The binder, an antibody Fv, covers a largely helical face of the acyl carrier protein from Methylomagnum ishizawai, where acidic side chains lie beside exposed hydrophobic ones and a short loop. All structures and outcomes described here are computational predictions, and none has been tested experimentally.

The target sequence is MPQASQVHQWMISYLGELLDLPEADIDPEAHLANYGLDSTDVMVIAGALEEQFSLEVDPIFFLRNATVKDIVDDLKNSGIVG

The starting design is VH: QVQLQESGAELVRPGASVKLSCKASGYTSTFNVVNWVKQRPGQGLEWIGNIFPYSGYINYNQKFKDKATLTVDKSSNTAYIQLSSPTSEDSAVYYCTRRGVRTEYWGQGTTLTVSA VL: DIQLTQSPALMSASPGEKVTMTCSASSSVDEMYWYQQKPRSSPKPWIYLISNLASGVPARFSGSGSGTSYSLTISSMEAEDAATYYCQQNENLLYTFGGGTKLELK

Predicted starting complex, target first:
Amino acid sequence: MPQASQVHQWMISYLGELLDLPEADIDPEAHLANYGLDSTDVMVIAGALEEQFSLEVDPIFFLRNATVKDIVDDLKNSGIVG
Amino acid sequence: QVQLQESGAELVRPGASVKLSCKASGYTSTFNVVNWVKQRPGQGLEWIGNIFPYSGYINYNQKFKDKATLTVDKSSNTAYIQLSSPTSEDSAVYYCTRRGVRTEYWGQGTTLTVSA
Amino acid sequence: DIQLTQSPALMSASPGEKVTMTCSASSSVDEMYWYQQKPRSSPKPWIYLISNLASGVPARFSGSGSGTSYSLTISSMEAEDAATYYCQQNENLLYTFGGGTKLELK
Repeated sequence: MPQASQVHQWMISYLGELLDLPEADIDPEAHLANYGLDSTDVMVIAGALEEQFSLEVDPIFFLRNATVKDIVDDLKNSGIVG
Repeated sequence: QVQLQESGAELVRPGASVKLSCKASGYTSTFNVVNWVKQRPGQGLEWIGNIFPYSGYINYNQKFKDKATLTVDKSSNTAYIQLSSPTSEDSAVYYCTRRGVRTEYWGQGTTLTVSA
Repeated sequence: DIQLTQSPALMSASPGEKVTMTCSASSSVDEMYWYQQKPRSSPKPWIYLISNLASGVPARFSGSGSGTSYSLTISSMEAEDAATYYCQQNENLLYTFGGGTKLELK
């Protein structure tokens, strides 16, 4: 079971590469829409996360959250990550 | 550059199941959502459904849930739509679309004609 | 399901005119997309996430709106803009297309 901190850091790195931004410019508390990402983009990112950590996650965990922090917190509170 | 290679035009008899394909090339990720869209001659766009290749998560337009079956072969990066019990109402152009982050690719469409 | 109603279904504009077409949703949505389609061609992504122009779309196009009311605007009509425009929403990954607005050159 991956740890919440591992998933959080991976998402920051992934977004940095995807958006061509330094990791320091990725605010885990900012709405992903502020980076020009829509809900379908979030689901593409969710798929990459699932492959990286060998997880199967209900899409609702990604769709009901607007930020990196909220997604990771939701996964942790639901027992999907440690 | 991503390119979508869709199956060629199809002419089928009513009741004969048909399976259309959409293969992506120039693309290294298996995580792209695939949408299928129907357009009958002279009419608007109807969303059929989508499939998320890694998770296998699938959503259908309720109108099409008993008509269409979406699948994917991740090893060949090919998405499929199978249409059961085709009728003349199913004669249309069928588009596949693939989403990457902030991008969307449309195929040229596959014309399906269901004969009388 | 969320229904999208586009108005008008058909409109004409002369070169240089401002064009505005609307897309009304049956309930609030957060994300709206627009596609341009010309005869014998596949739809082209035109505006994504309400107001962002797709690659190659002229700056005379803009999108706006929130909640249940969205619009696409052309600041100055050009002949090449004659096409059918579709709006599309994707709330909860369940997509819906509007019926289209056909824009003709007057």

Residues are numbered sequentially along each chain, without an antibody numbering scheme. At the start, heavy-chain Arg99 forms salt bridges with the target's Asp38 and Asp41, while the light chain hydrogen-bonds to Asp38, Ser39 and Thr40. Nonpolar contacts extend to the target's Leu18, Met43, Val44, Pro59 and Leu63. Each mutant adds one edit to the best design so far and is compared with it.

Changing heavy-chain Tyr57 to Phe, in CDR-H2, leaves predicted affinity about the same. Both rings rest against the target's Pro59, which suggests that the hydroxyl adds little to this nonpolar contact. Tyr57 stays.

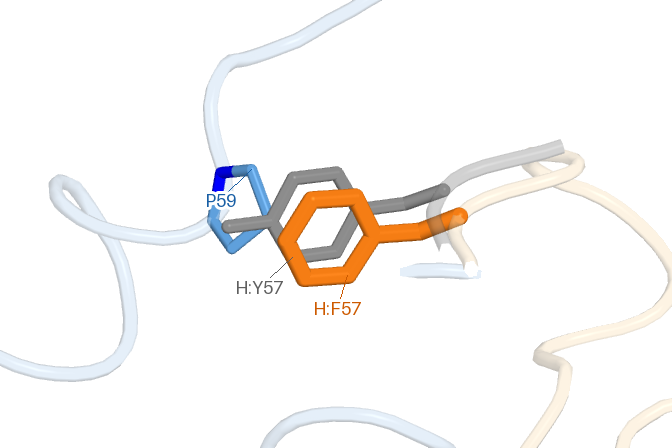
Heavy-chain Tyr57 to Phe beside target Pro59, with the old side chain gray, the new one orange and target residues blue. Here and below, any dashes link polar atoms that lie close in one sampled model; the text counts only contacts that most of the models share.

With light-chain Leu49 to Arg, in CDR-L2, predicted affinity decreases sharply. Leucine lies against the target's Gly36 and Asp38, whereas the mutant cannot be placed reliably on the target. A positive charge might seem suited to this acidic area, but the long side chain may not fit so close to the loop. The edit is dropped.

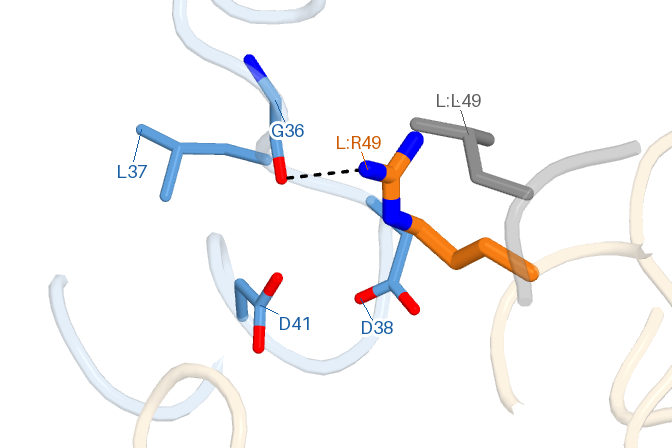
Light-chain Leu49 to Arg, with target Gly36, Leu37, Asp38 and Asp41.

Light-chain Asn90 to Leu, in CDR-L3, has no clear effect on predicted affinity. The hydrogen bond to the target's Thr40 disappears, and leucine only grazes Ser39 and Thr40. That bond appears dispensable in this design, but leucine offers no advantage and is not kept.

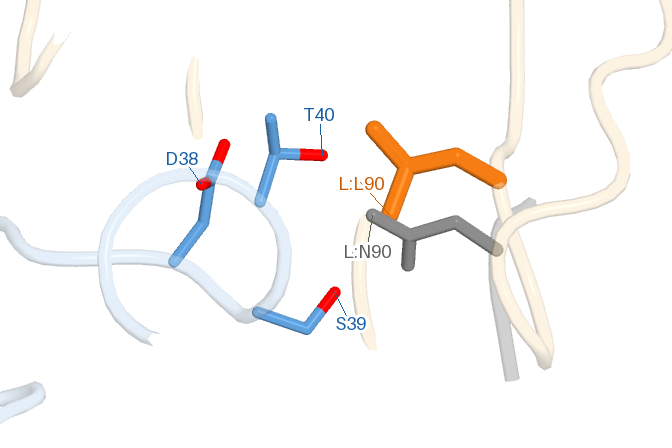
Light-chain Asn90 to Leu, with target Asp38, Ser39 and Thr40.

Predicted affinity also holds steady for light-chain Tyr95 to Glu, in the same loop. Tyrosine hydrogen-bonds to the target's Thr40, while glutamate makes no lasting contact. New contacts of heavy-chain Val33 with Thr40 and light-chain Leu93 with Ser39 may compensate. Tyr95 is retained.

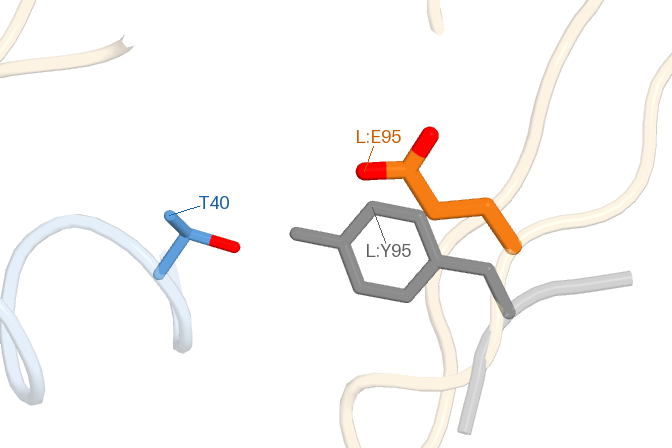
Light-chain Tyr95 to Glu, with target Thr40.

Heavy-chain Arg102 to Lys, in CDR-H3, produces little change in predicted affinity. Lysine preserves the hydrogen bond to the backbone of the target's Tyr35 and lies against Gly36, although the bond from the binder's backbone to Asp41 is lost. Either long, basic side chain seems adequate here, and arginine remains.

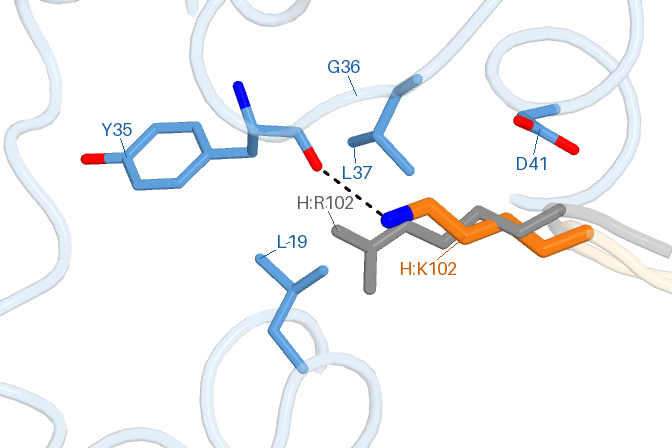
Heavy-chain Arg102 to Lys, with target Leu19, Tyr35, Gly36, Leu37 and Asp41.

For light-chain Tyr33 to Asn, in CDR-L1, predicted affinity is essentially unchanged. Tyrosine both presses against the target's Asp38 and hydrogen-bonds to it, but the shorter asparagine hardly reaches it. A new hydrogen bond between heavy-chain Tyr54 and the target's Glu51 may offset the loss. The edit is not adopted.

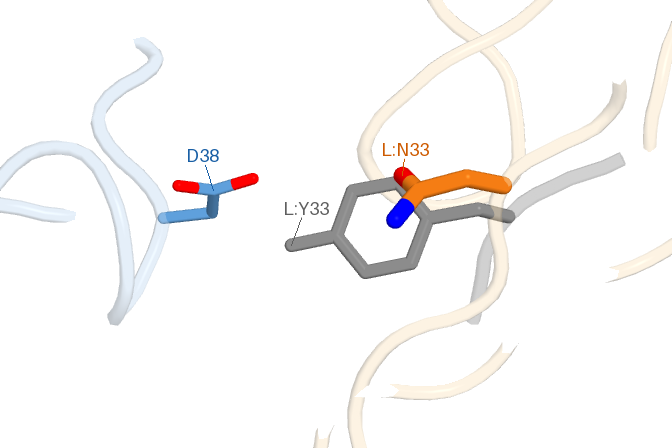
Light-chain Tyr33 to Asn, with target Asp38.

Replacing light-chain Leu93 with Phe, in CDR-L3, makes no appreciable difference to predicted affinity. Both side chains cover the target's Met43 and Leu63, so this patch seems to accept an aliphatic or an aromatic partner. Light-chain Tyr48 gains a hydrogen bond to the target's Asp41 without evident benefit, and Leu93 stays.

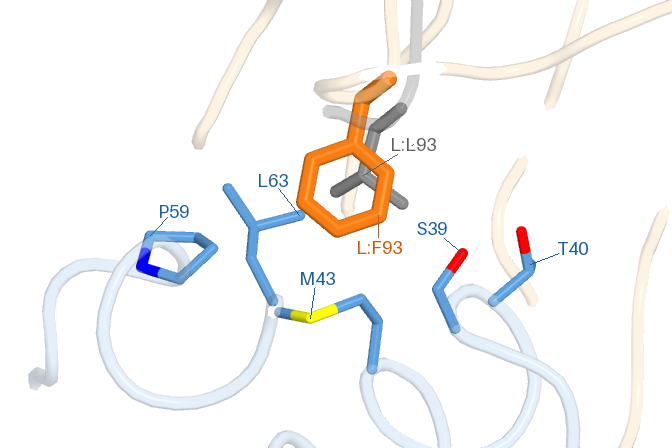
Light-chain Leu93 to Phe, with target Ser39, Thr40, Met43, Pro59 and Leu63.

Heavy-chain Phe31 to Ile, in CDR-H1, leaves predicted affinity near its previous level. Phenylalanine has no consistent contact with the target, whereas isoleucine meets its Val44. This added hydrophobic contact apparently contributes too little to matter, and the starting design remains the best design so far.

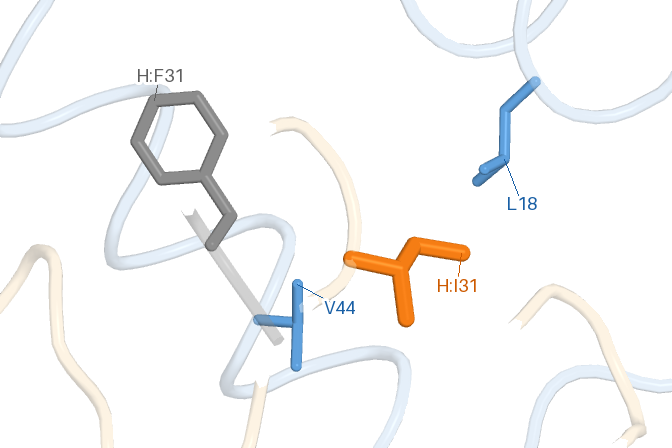
Heavy-chain Phe31 to Ile, with target Leu18 and Val44 and the old binder superposed on the new pose.

With light-chain Tyr33 to His, predicted affinity increases. Like tyrosine, histidine lies against the target's Asp38 and hydrogen-bonds to it. In addition, light-chain Asn90 now bonds to Asp38, and heavy-chain Val33 contacts Thr40. The smaller ring may let neighboring residues close around the aspartate while keeping the direct bond that asparagine lost. This mutant becomes the best design so far.

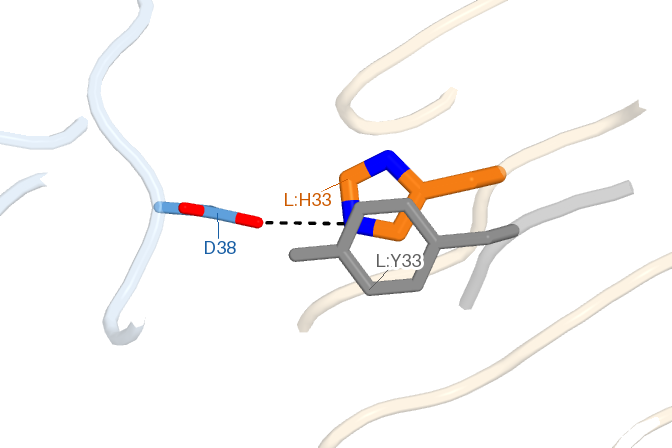
Light-chain Tyr33 to His, with target Asp38.

When heavy-chain Arg99, in CDR-H3, is changed to Lys, predicted affinity decreases. The salt bridges to the target's Asp38 and Asp41 persist, as does the contact with Thr40, and heavy-chain Arg102 gains a contact with Leu19. However, light-chain His33 and Asn90 both lose their hydrogen bonds to Asp38. Arginine's broad, planar guanidinium group may hold the aspartate in position for these partners in a way that charge alone cannot. Arg99 is retained.

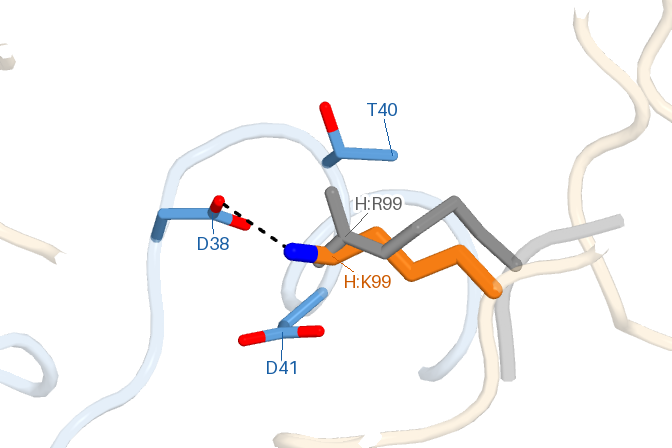
Heavy-chain Arg99 to Lys, with target Asp38, Thr40 and Asp41.

Heavy-chain Pro53 to Ala, in CDR-H2, is neutral for predicted affinity. Neither residue makes a sustained contact with the target, and any extra backbone freedom seems to matter little. The proline stays.

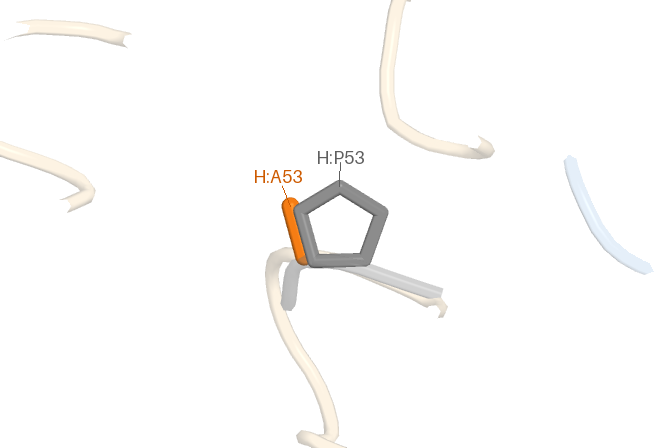
Heavy-chain Pro53 to Ala, with no target residue near enough to be drawn.

Predicted affinity decreases for light-chain Tyr95 to Thr. The short threonine loses the hydrogen bond to the target's Thr40, and light-chain Asn90 loses its bond to Asp38. Glutamate also gave up the Thr40 bond but carried no penalty, so that loss alone is an unlikely explanation. The disturbance around Asp38 may matter more, although the two edits were made on different designs. Tyr95 is kept.

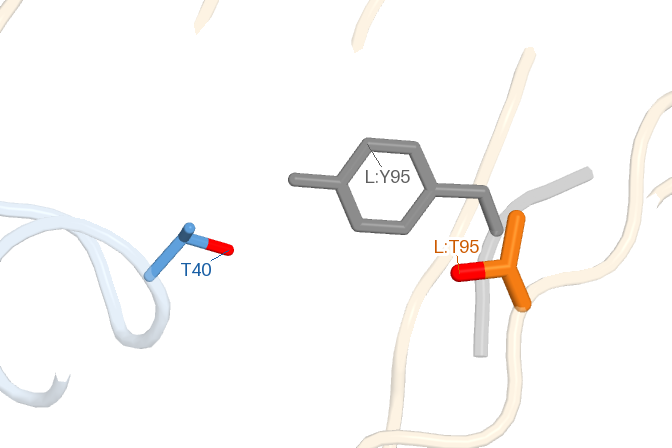
Light-chain Tyr95 to Thr, with target Thr40.

Changing heavy-chain Val101 to Tyr, in CDR-H3, has little net effect on predicted affinity. Valine sits against the target's Leu18, Asp41 and Val44, while the larger ring meets Leu19 instead. Heavy-chain Arg102 loses its interactions with Tyr35 and Gly36, and heavy-chain Tyr54 gains a contact with Gly47. These changes appear to balance, and the edit is not carried forward.

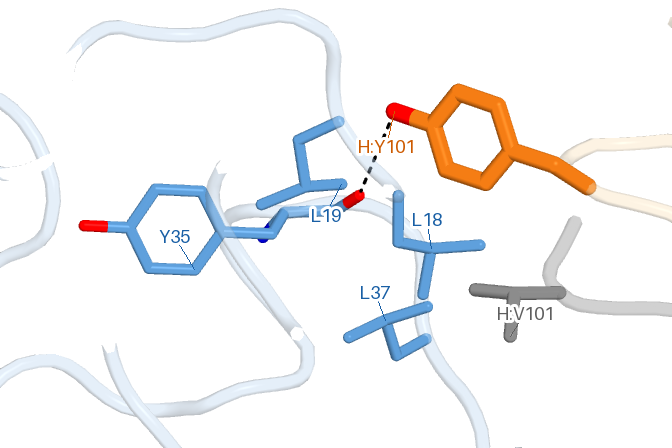
Heavy-chain Val101 to Tyr, with target Leu18, Leu19, Tyr35 and Leu37 and the old binder superposed on the new pose.

For heavy-chain Phe31 to His, predicted affinity increases. Where phenylalanine made no lasting contact, histidine settles against the target's Gly47 and Ala48 and hydrogen-bonds to Glu51. These small helix residues leave room for a ring, and the imidazole can donate a bond to the carboxylate, which neither phenylalanine nor isoleucine can do with its side chain. That combination probably explains the gain. The mutant, which also carries light-chain His33, is now the best design so far.

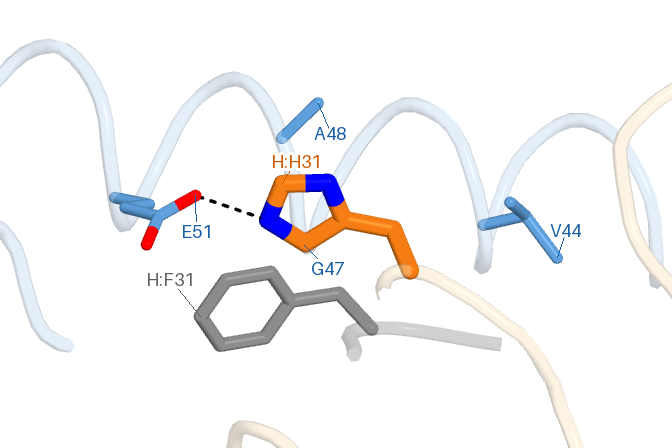
Heavy-chain Phe31 to His, with target Val44, Gly47, Ala48 and Glu51.

Heavy-chain Asn32 to Tyr, also in CDR-H1, increases predicted affinity. The old and new side chains both merely brush the target's Val44, so their contacts do not explain the result. The edit is carried forward.

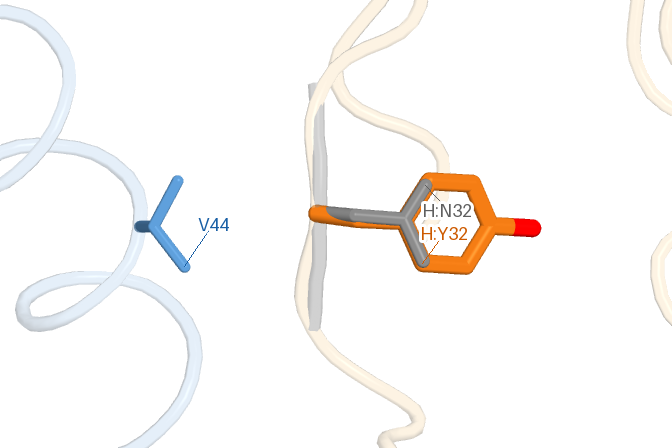
Heavy-chain Asn32 to Tyr, with target Val44.

The best design overall combines light-chain Tyr33 to His with heavy-chain Phe31 to His and Asn32 to Tyr. Its predicted affinity is much higher than that of the starting design, and its interface is modelled with confidence.

The final design is VH: QVQLQESGAELVRPGASVKLSCKASGYTSTHYVVNWVKQRPGQGLEWIGNIFPYSGYINYNQKFKDKATLTVDKSSNTAYIQLSSPTSEDSAVYYCTRRGVRTEYWGQGTTLTVSA VL: DIQLTQSPALMSASPGEKVTMTCSASSSVDEMHWYQQKPRSSPKPWIYLISNLASGVPARFSGSGSGTSYSLTISSMEAEDAATYYCQQNENLLYTFGGGTKLELK

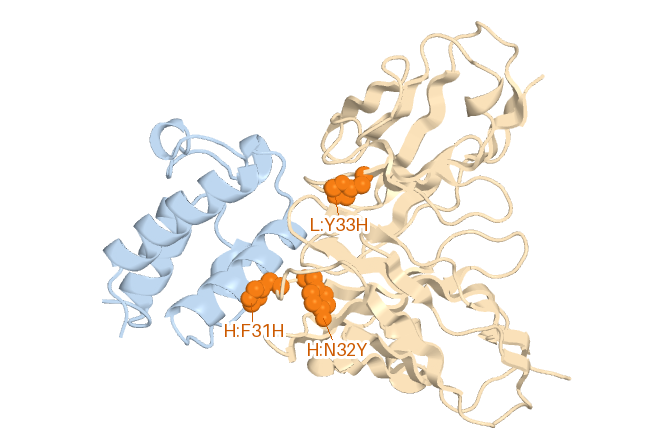
The final complex, with the target pale blue, the binder pale orange and the side chains that differ from the start as orange spheres.

Against this target, the predictions favor a polar network centered on Asp38. Arginine at heavy-chain 99 bridges that residue and Asp41, while histidine at light-chain 33 and asparagine at light-chain 90 add hydrogen bonds to Asp38. Tyrosine at light-chain 95 bonds to the neighboring Thr40. Further along the helix, the target's Gly47, Ala48 and Glu51 suit a compact ring that can donate a hydrogen bond, as histidine does at heavy-chain 31. Tyrosine is favored at heavy-chain 32, for reasons that remain unclear.

The surrounding contacts are more tolerant in the predictions. The target's Met43 and Leu63 accept leucine or phenylalanine at light-chain 93, Pro59 accepts either tyrosine or phenylalanine at heavy-chain 57, and the Tyr35 backbone accepts arginine or lysine at heavy-chain 102. Added hydrophobic bulk at light-chain 93 or heavy-chain 101 brings no predicted gain. The edits to avoid are lysine at heavy-chain 99 and threonine at light-chain 95, both of which cost hydrogen bonds to Asp38, and above all arginine at light-chain 49, where leucine is favored against the target's loop.